# Substitutions in a nanobody against a bacterial Pleckstrin homology domain

Target, a Pleckstrin homology domain-containing protein from Mycobacteriaceae: MAELRRDGDQLEVRLTVTEKIAGLRGNIRVPASAVAAVAVADQPLSAVAGVRAPGLHLPGRTKIGTWRHAGRKTFAVARRGVPAIRVDLVGQRYDRLVISQPDAATVAEALG

Starting nanobody (VHH): EVQLVESGGGLVQAGGSLRLSCVASGIDIKDYSLAWYRQPPGNERDWVATIFLGHTQYADSVKGRFTVSRDNAKNTLYLQMNSLEPEDTATYYCWDEDNDIWGQGTLVTVSS

Folding the sequences together gives this model.
Amino acid sequence: MAELRRDGDQLEVRLTVTEKIAGLRGNIRVPASAVAAVAVADQPLSAVAGVRAPGLHLPGRTKIGTWRHAGRKTFAVARRGVPAIRVDLVGQRYDRLVISQPDAATVAEALG
Amino acid sequence: EVQLVESGGGLVQAGGSLRLSCVASGIDIKDYSLAWYRQPPGNERDWVATIFLGHTQYADSVKGRFTVSRDNAKNTLYLQMNSLEPEDTATYYCWDEDNDIWGQGTLVTVSS
């Protein structure tokens, strides 16, 4: 299962092999200083707007990969029934990360 | 140092075909997520196609007409564009998503 975690002064999204293939990219690293906002999304699929470019979309169940909406890019590993950490970023190639993980509330509080 | 250099752009009539090339140096392209983007005049860059570990995905607007591929021995990414339309007119960019490296772009003009 994907994990958003802090690694020193970096924020890392660690992906499984299956998630890398589904999203057509490797792990993501961004500076922790680029974080503008952190929240928990209890409805993670709704936090991911726009069209897939590229990624996996299982309607109502799973979104993995890149979503584009109104000039904004979101990277998601969003799964029905698993709350997600939502991270808004400044000055990065992604404007938002949405990562479903069981400890989302704990991680979001630690990043906030 | 990682560099990506596009070539193969030009003027083509509607219904025609064109093949773009992107020669990479400083990386083995087989290991990375590589994409084609295009920027129509006066517009933002739009995703066209991605290849990663032998898996490919395409934007809906180009499915069935464009094919992304690579030649690992030549360290070169290709975009075969068939059945071209005036709406395909754009500067086409090669992008290494994992390393965040862009090529300089190659202009494709499709006349009616």
């Amino acid at each position: 299962m994907a994990e958003l975690r802090r690694d020193g002064d970096q924020l890392e999204v660690r992906l499984t092999v299956t998630e890398k293939i589904a999203g057509l990219r490797g792990n993501i690293r961004v500076p922790a200083s680029a974080v503008a906002a952190v929240a928990v999304a209890d409805q993670p699929l709704s936090a991911v707007a726009g069209v897939r470019a590229p990624g996996l979309h299982l309607p109502g169940r799973t979104k993995i990969g890149t979503w584009r909406h109104a000039g904004r890019k979101t990277f998601a590993v969003a799964r029905r029934g698993v709350p997600a950490i939502r991270v808004d970023l400044v000055g990065q190639r992604y404007d938002r990360l949405v990562i479903s993980q069981p400890d989302a509330a704990t991680v979001a509080e630690a990043l906030g | 140092e990682v560099q990506l250099v596009e070539s193969g752009g030009g003027l083509v009539q509607a219904g025609g075909s064109l093949r773009l090339s992107c020669v990479a140096s400083g990386i083995d392209i087989k290991d990375y997520s590589l994409a084609w983007y295009r920027q129509p005049p006066g517009n933002e860059r739009d995703w066209v196609a991605t290849i990663f570990l032998g898996h490919t995905q395409y934007a809906d607007s180009v499915k069935g007409r464009f094919t992304v591929s690579r030649d690992n021995a030549k360290n070169t990414l290709y975009l075969q564009m068939n059945s071209l339309e005036p709406e395909d007119t754009a500067t086409y960019y090669c992008w290494d998503e994992d390393n965040d490296i862009w090529g300089q772009g190659t202009l494709v003009t499709v006349s009616s």

The target site comprises helical K20 and I21, loop residues L24, R25, G26, R93 and Y94, and strand residues R52, A53, P54, G55, R68 and K73. It mixes positive charges with hydrophobic patches. Numbering is sequential along each chain, not by an antibody scheme.

All structures and binding effects described here are computed; none is measured. Each variant is compared with the parent sequence, the best design up to that point.

## F52W + D98S

What follows from tryptophan in CDR2 and serine in CDR3?

Prediction: Computed affinity decreases sharply. In the parent, F52 rests against target K20, L24 and R25, while D98 hydrogen-bonds to target G26 and R93. The variant has no reliable pose, so neither substitution can be singled out.

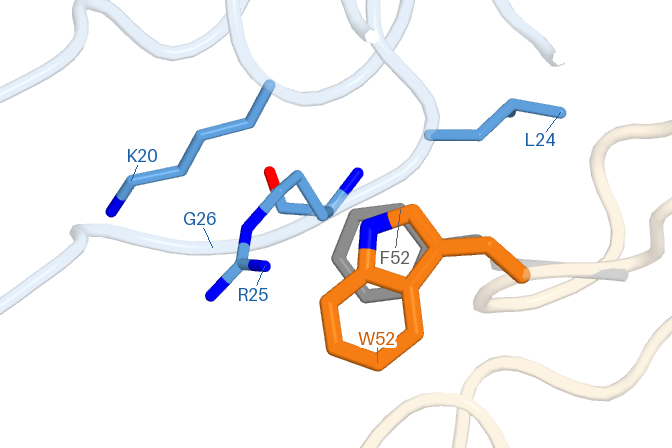
F52W by target K20, L24, R25 and G26, with the old side chain gray, the new one orange and target residues blue. The close-ups each come from a single predicted structure, whose polar contacts are dashed; the text goes by what most predictions agree on, which may be fewer bonds.

## T56S

Does removing a CDR2 methyl group matter?

Prediction: Modelled affinity holds steady. Either residue only grazes target L24. Binder Q57 gains a hydrogen bond to the target A22 backbone, without evident benefit.

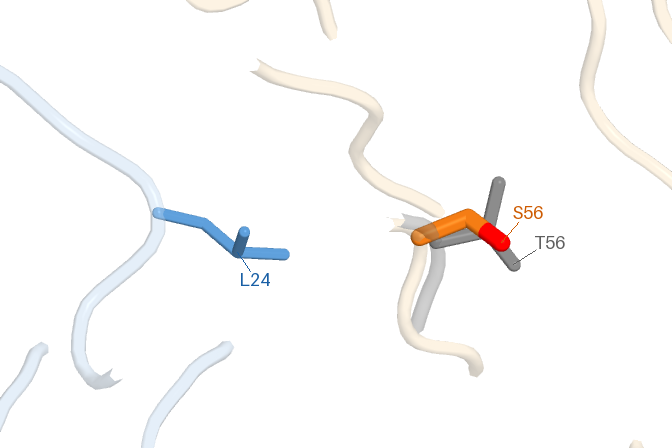
T56S by target L24.

## F52L + E97L

How does a leucine in each of CDR2 and CDR3 fare?

Prediction: The calculation strongly disfavors the pair. Leucine removes F52's aromatic ring and the E97 carboxylate, which forms a salt bridge with target R25 and a hydrogen bond with target Y94. Either loss could matter, but no dependable pose emerges.

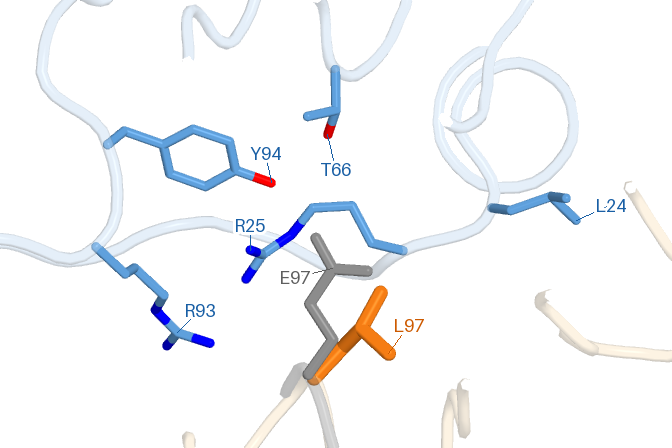
E97L, with the variant laid onto the parent's pose, by target L24, R25, R93 and Y94.

## D100G

What happens without this CDR3 side chain?

Prediction: Predicted affinity increases, and D100G enters the parent sequence. D100 lies against target R93 without a salt bridge, whereas glycine hardly reaches it. The contacts do not explain the gain; aspartate may shed water here without enough compensation.

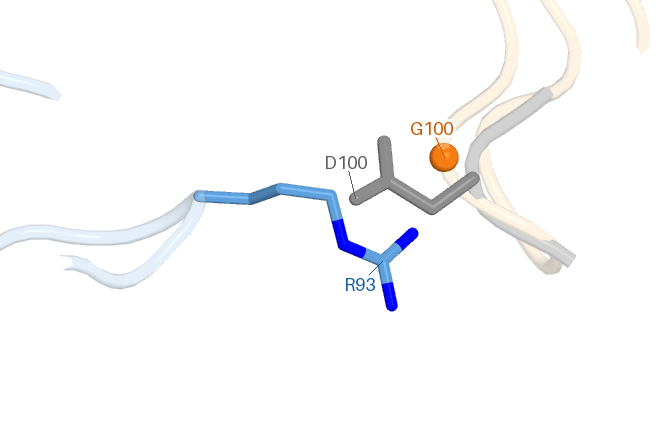
D100G by target R93.

## F52L + D96A

What does leucine at 52 do alongside alanine in CDR3?

Prediction: Modelled affinity decreases steeply, with no trustworthy pose. D96 only brushes target R93, while F52 covers three target residues. Both F52L variants fare badly, which suggests that the ring matters, although neither isolates it.

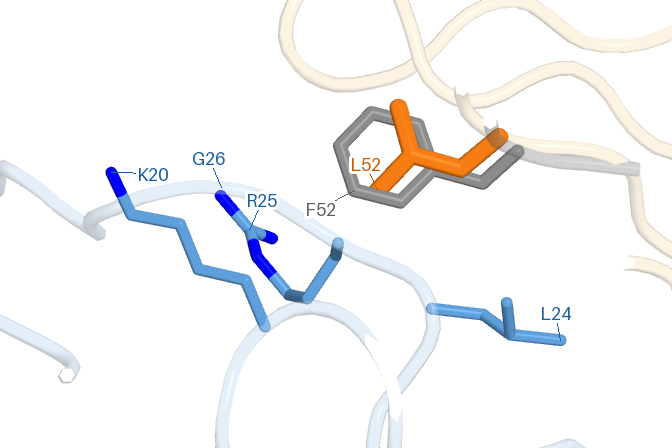
F52L by target K20, L24, R25 and G26.

## T50S + G100F

What comes of a smaller CDR2 residue and a larger CDR3 one?

Prediction: This variant is disfavored by the calculation. S50 keeps threonine's contact with target P54, and F100 packs against target R93. Binder Y37, E44 and W47 gain contacts, but binder D98 loses its hydrogen bond to target G26. The cost cannot be assigned to either substitution.

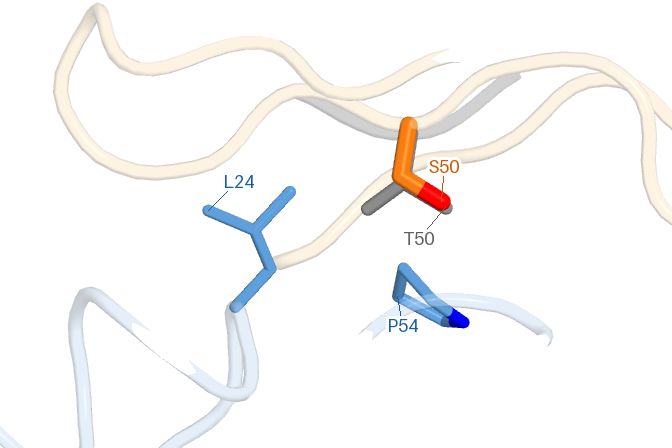
T50S by target L24 and P54.

## E97D

Does the length of this CDR3 acid matter?

Prediction: Computed affinity is about the same. Aspartate keeps the salt bridge to target R25 and adds a backbone hydrogen bond to it, but loses glutamate's links to target K73, R93 and Y94. Pairing with R25 may be the acid's main job.

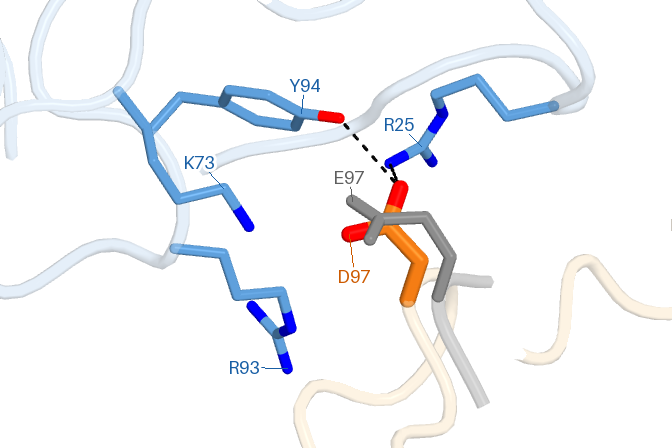
E97D by target R25, K73, R93 and Y94.

## F52Y + Y58G

What if CDR2 gains one tyrosine and loses another?

Prediction: The calculation favors the pair, and both join the parent sequence. Y52 covers target K20, L24 and R25 as phenylalanine does. Position 58 has no lasting target contact before or after, and binder Q57 stops packing against target L24. These contacts leave the gain unexplained.

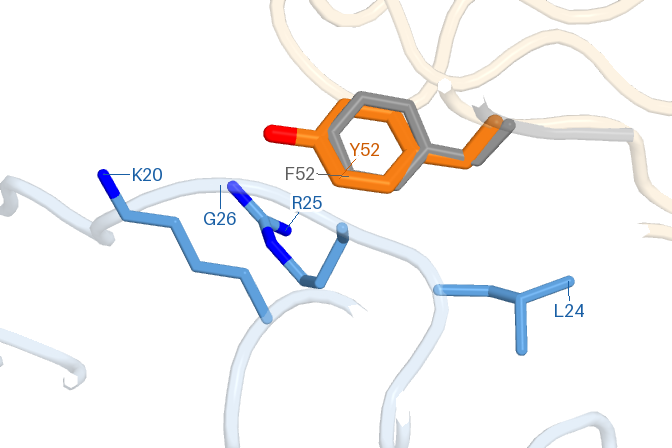
F52Y by target K20, L24, R25 and G26.

## E97N + G100D

What is the effect of moving an acid along CDR3?

Prediction: Predicted affinity decreases. Neutral N97 hydrogen-bonds to target R25 and R93 but cannot form glutamate's salt bridges to target R25 and K73. D100 again rests against R93. Either substitution could be responsible.

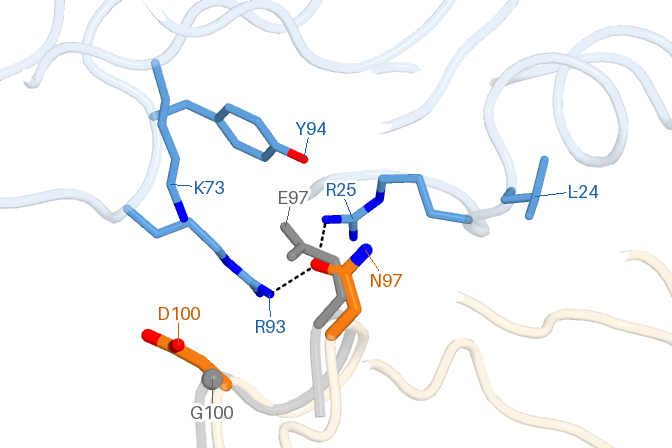
E97N + G100D by target R25, K73, R93 and Y94.

## G100D

What does aspartate at 100 do alone?

Prediction: Modelled affinity decreases. Packing against target R93 returns, while binder E97 loses its salt bridge to target K73. Since G100D is costly by itself, the preceding variant says little about E97N.

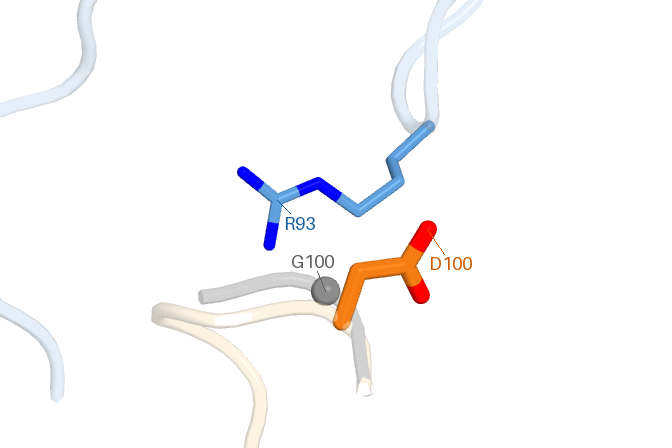
G100D by target R93.

## T56S

How does serine at 56 fare in the current parent sequence?

Prediction: The calculation shows no real preference. Both residues again just skim target L24, so the methyl group seems dispensable.

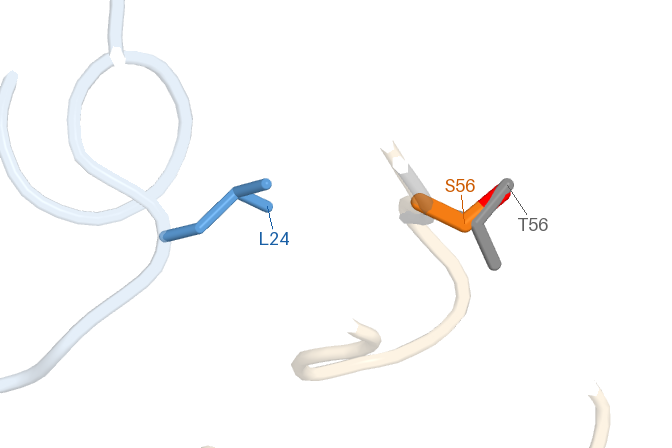
T56S beside target L24.

## G100W

What happens when the largest side chain replaces the smallest?

Prediction: Computed affinity is essentially unchanged. Unlike glycine, W100 packs against target V30 and R93, and binder Y37 gains a hydrogen bond to R93. However, binder E97 and D98 lose their backbone hydrogen bonds to R93, and E97 its salt bridge to target K73. Gains and losses may cancel.

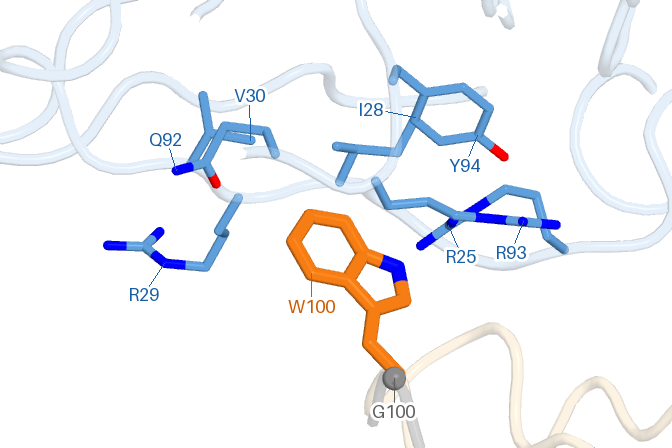
G100W by target R25, V30, R93 and Y94.

## S33R + G100D

What does arginine in CDR1 do together with aspartate at 100?

Prediction: The pair is disfavored by the calculation. R33 gives up serine's hydrogen bond to the target L24 backbone and brings a positive charge close to target R25. Binder Y52, W95 and E97 each lose a packing contact, while W47 and Q57 gain contacts. Repulsion is plausible, but D100, back against target R93, could account for the decrease alone.

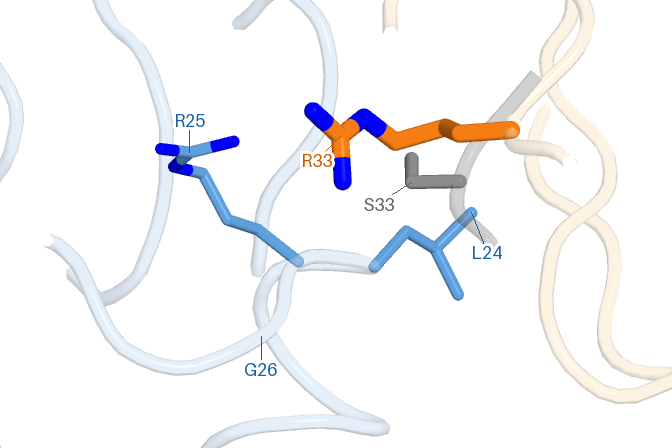
S33R by target L24, R25 and G26.

## Y32D + H55Y

How do an acid in CDR1 and a tyrosine in CDR2 fare?

Prediction: Predicted affinity increases, and the parent sequence takes both. Y55 replaces histidine against target I21, where its larger ring may cover the hydrophobic side chain better. Position 32 makes no persistent contact either way, though an acid could complement this basic site. Binder E97 gains packing against target Y94, and D98 loses a salt bridge to target R25. The credit cannot be divided.

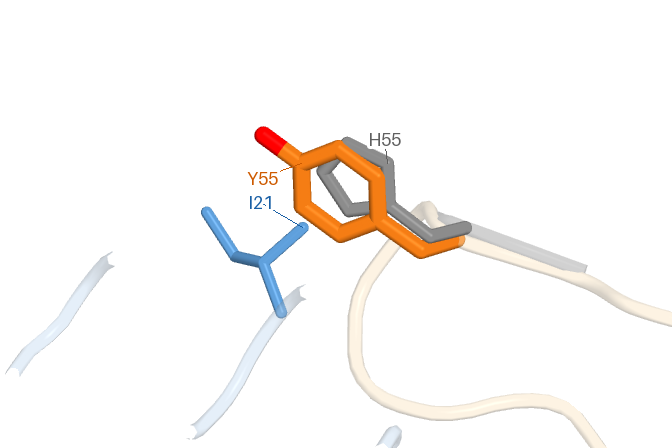
H55Y by target I21.

## T50W + G100D

What does tryptophan at 50 do with aspartate at 100?

Prediction: Modelled affinity decreases greatly, and the nanobody takes a different pose. T50 sits against target L24 and P54, whereas W50 meets target K20 and L24. Position 100 now grazes target R29 instead of R93. G100D alone costs less in an earlier parent, suggesting that tryptophan is too bulky here.

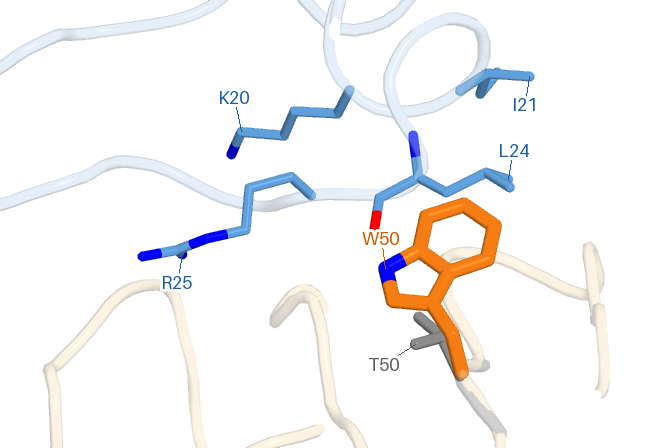
T50W, with the parent laid onto the new pose, by target K20, I21, L24 and R25.

## D96G

Does the CDR3 side chain at 96 matter?

Prediction: Computed affinity stays level. The faint contact with target R93 disappears, as does binder E97's packing against target Y94. Neither appears essential.

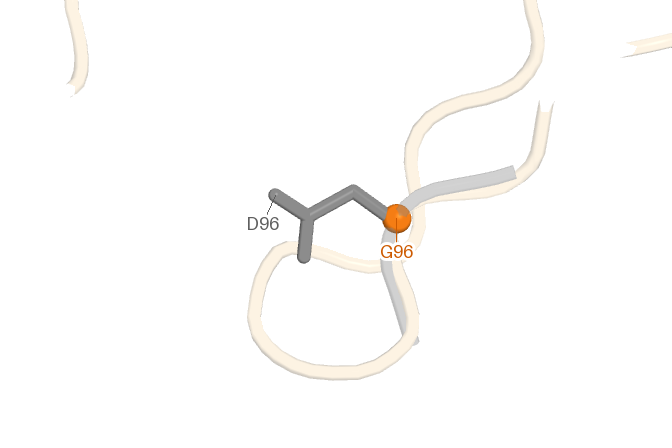
D96G, with no target residue near enough to draw.

## Y55F

Does the hydroxyl group at 55 matter?

Prediction: The calculation rates both residues about equally. Phenylalanine rests against target I21 just as tyrosine does, so the ring probably does the work.

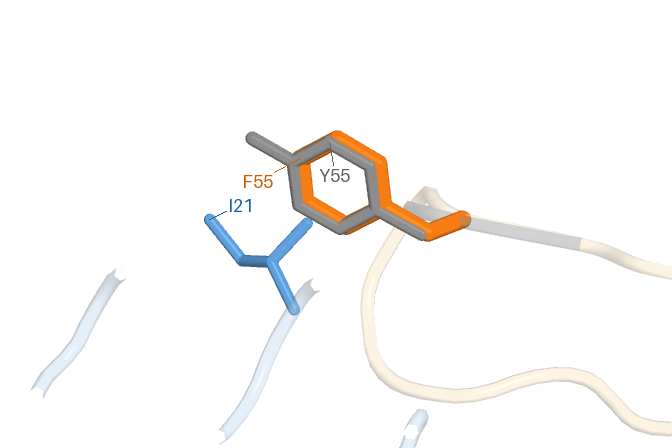
Y55F by target I21.

## D96L + E97Y

What if two CDR3 acids become uncharged?

Prediction: Predicted affinity decreases. L96 loses a marginal contact with target R93. Y97 keeps the backbone hydrogen bond to R93 but loses the salt bridges to target R25 and K73 and the contacts with target Y94. Binder D98 pairs with R25 instead, and binder Y37 meets target R68. Because D96G is neutral, E97Y is the likelier cause, though it is not isolated.

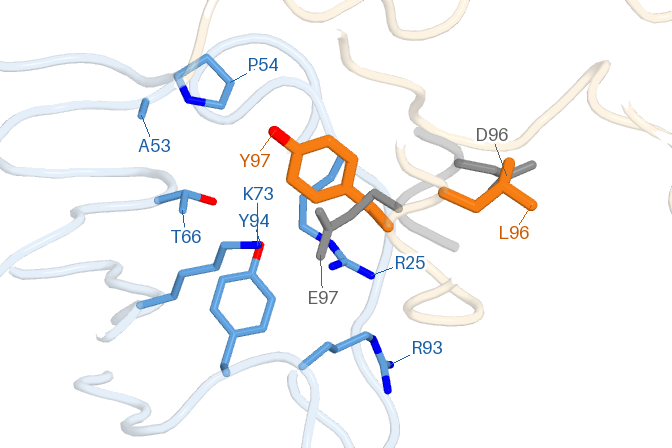
D96L + E97Y by target R25, K73, R93 and Y94.

## The resulting design

The best design carries Y32D + F52Y + H55Y + Y58G + D100G. Its predicted affinity is far higher than the starting nanobody's, and its interface is modelled with confidence.

Final sequence: EVQLVESGGGLVQAGGSLRLSCVASGIDIKDDSLAWYRQPPGNERDWVATIYLGYTQGADSVKGRFTVSRDNAKNTLYLQMNSLEPEDTATYYCWDEDNGIWGQGTLVTVSS

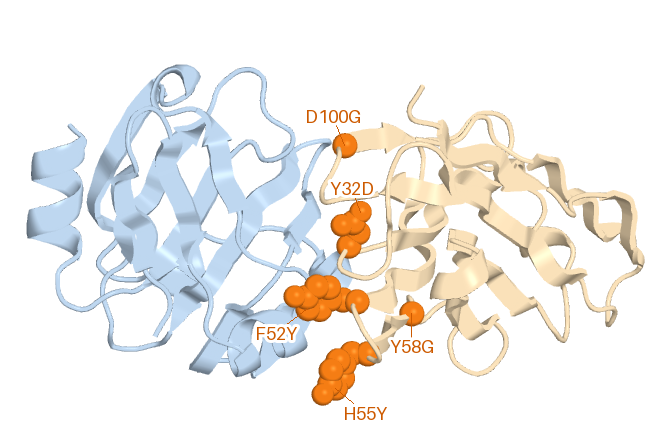
The final complex, with the target pale blue, the binder pale orange and substituted side chains as orange spheres.

## What this target wants

The predictions favor aromatic residues in CDR2: tyrosine or phenylalanine at binder position 52, over target K20, L24 and R25, and at 55, against target I21. They also favor an acid of either length at binder 97, paired with target R25, and glycine over aspartate at 100, where tryptophan is tolerated. Positions 56 and 96 accept smaller residues.

The small binder residues S33 and T50 fit against target L24, with S33 also meeting R25 and T50 meeting P54. Binder W47 and Q57 cover the target strand around P54, R45 hydrogen-bonds through its backbone to target R68, and W95 and the D98 backbone hold target R93. These supporting roles are inferred mainly from the modelled contacts.

The clearest thing to avoid is aspartate at 100. On evidence from paired substitutions only, the predictions also argue against leucine or tryptophan at 52, tryptophan at 50 and an uncharged residue at 97.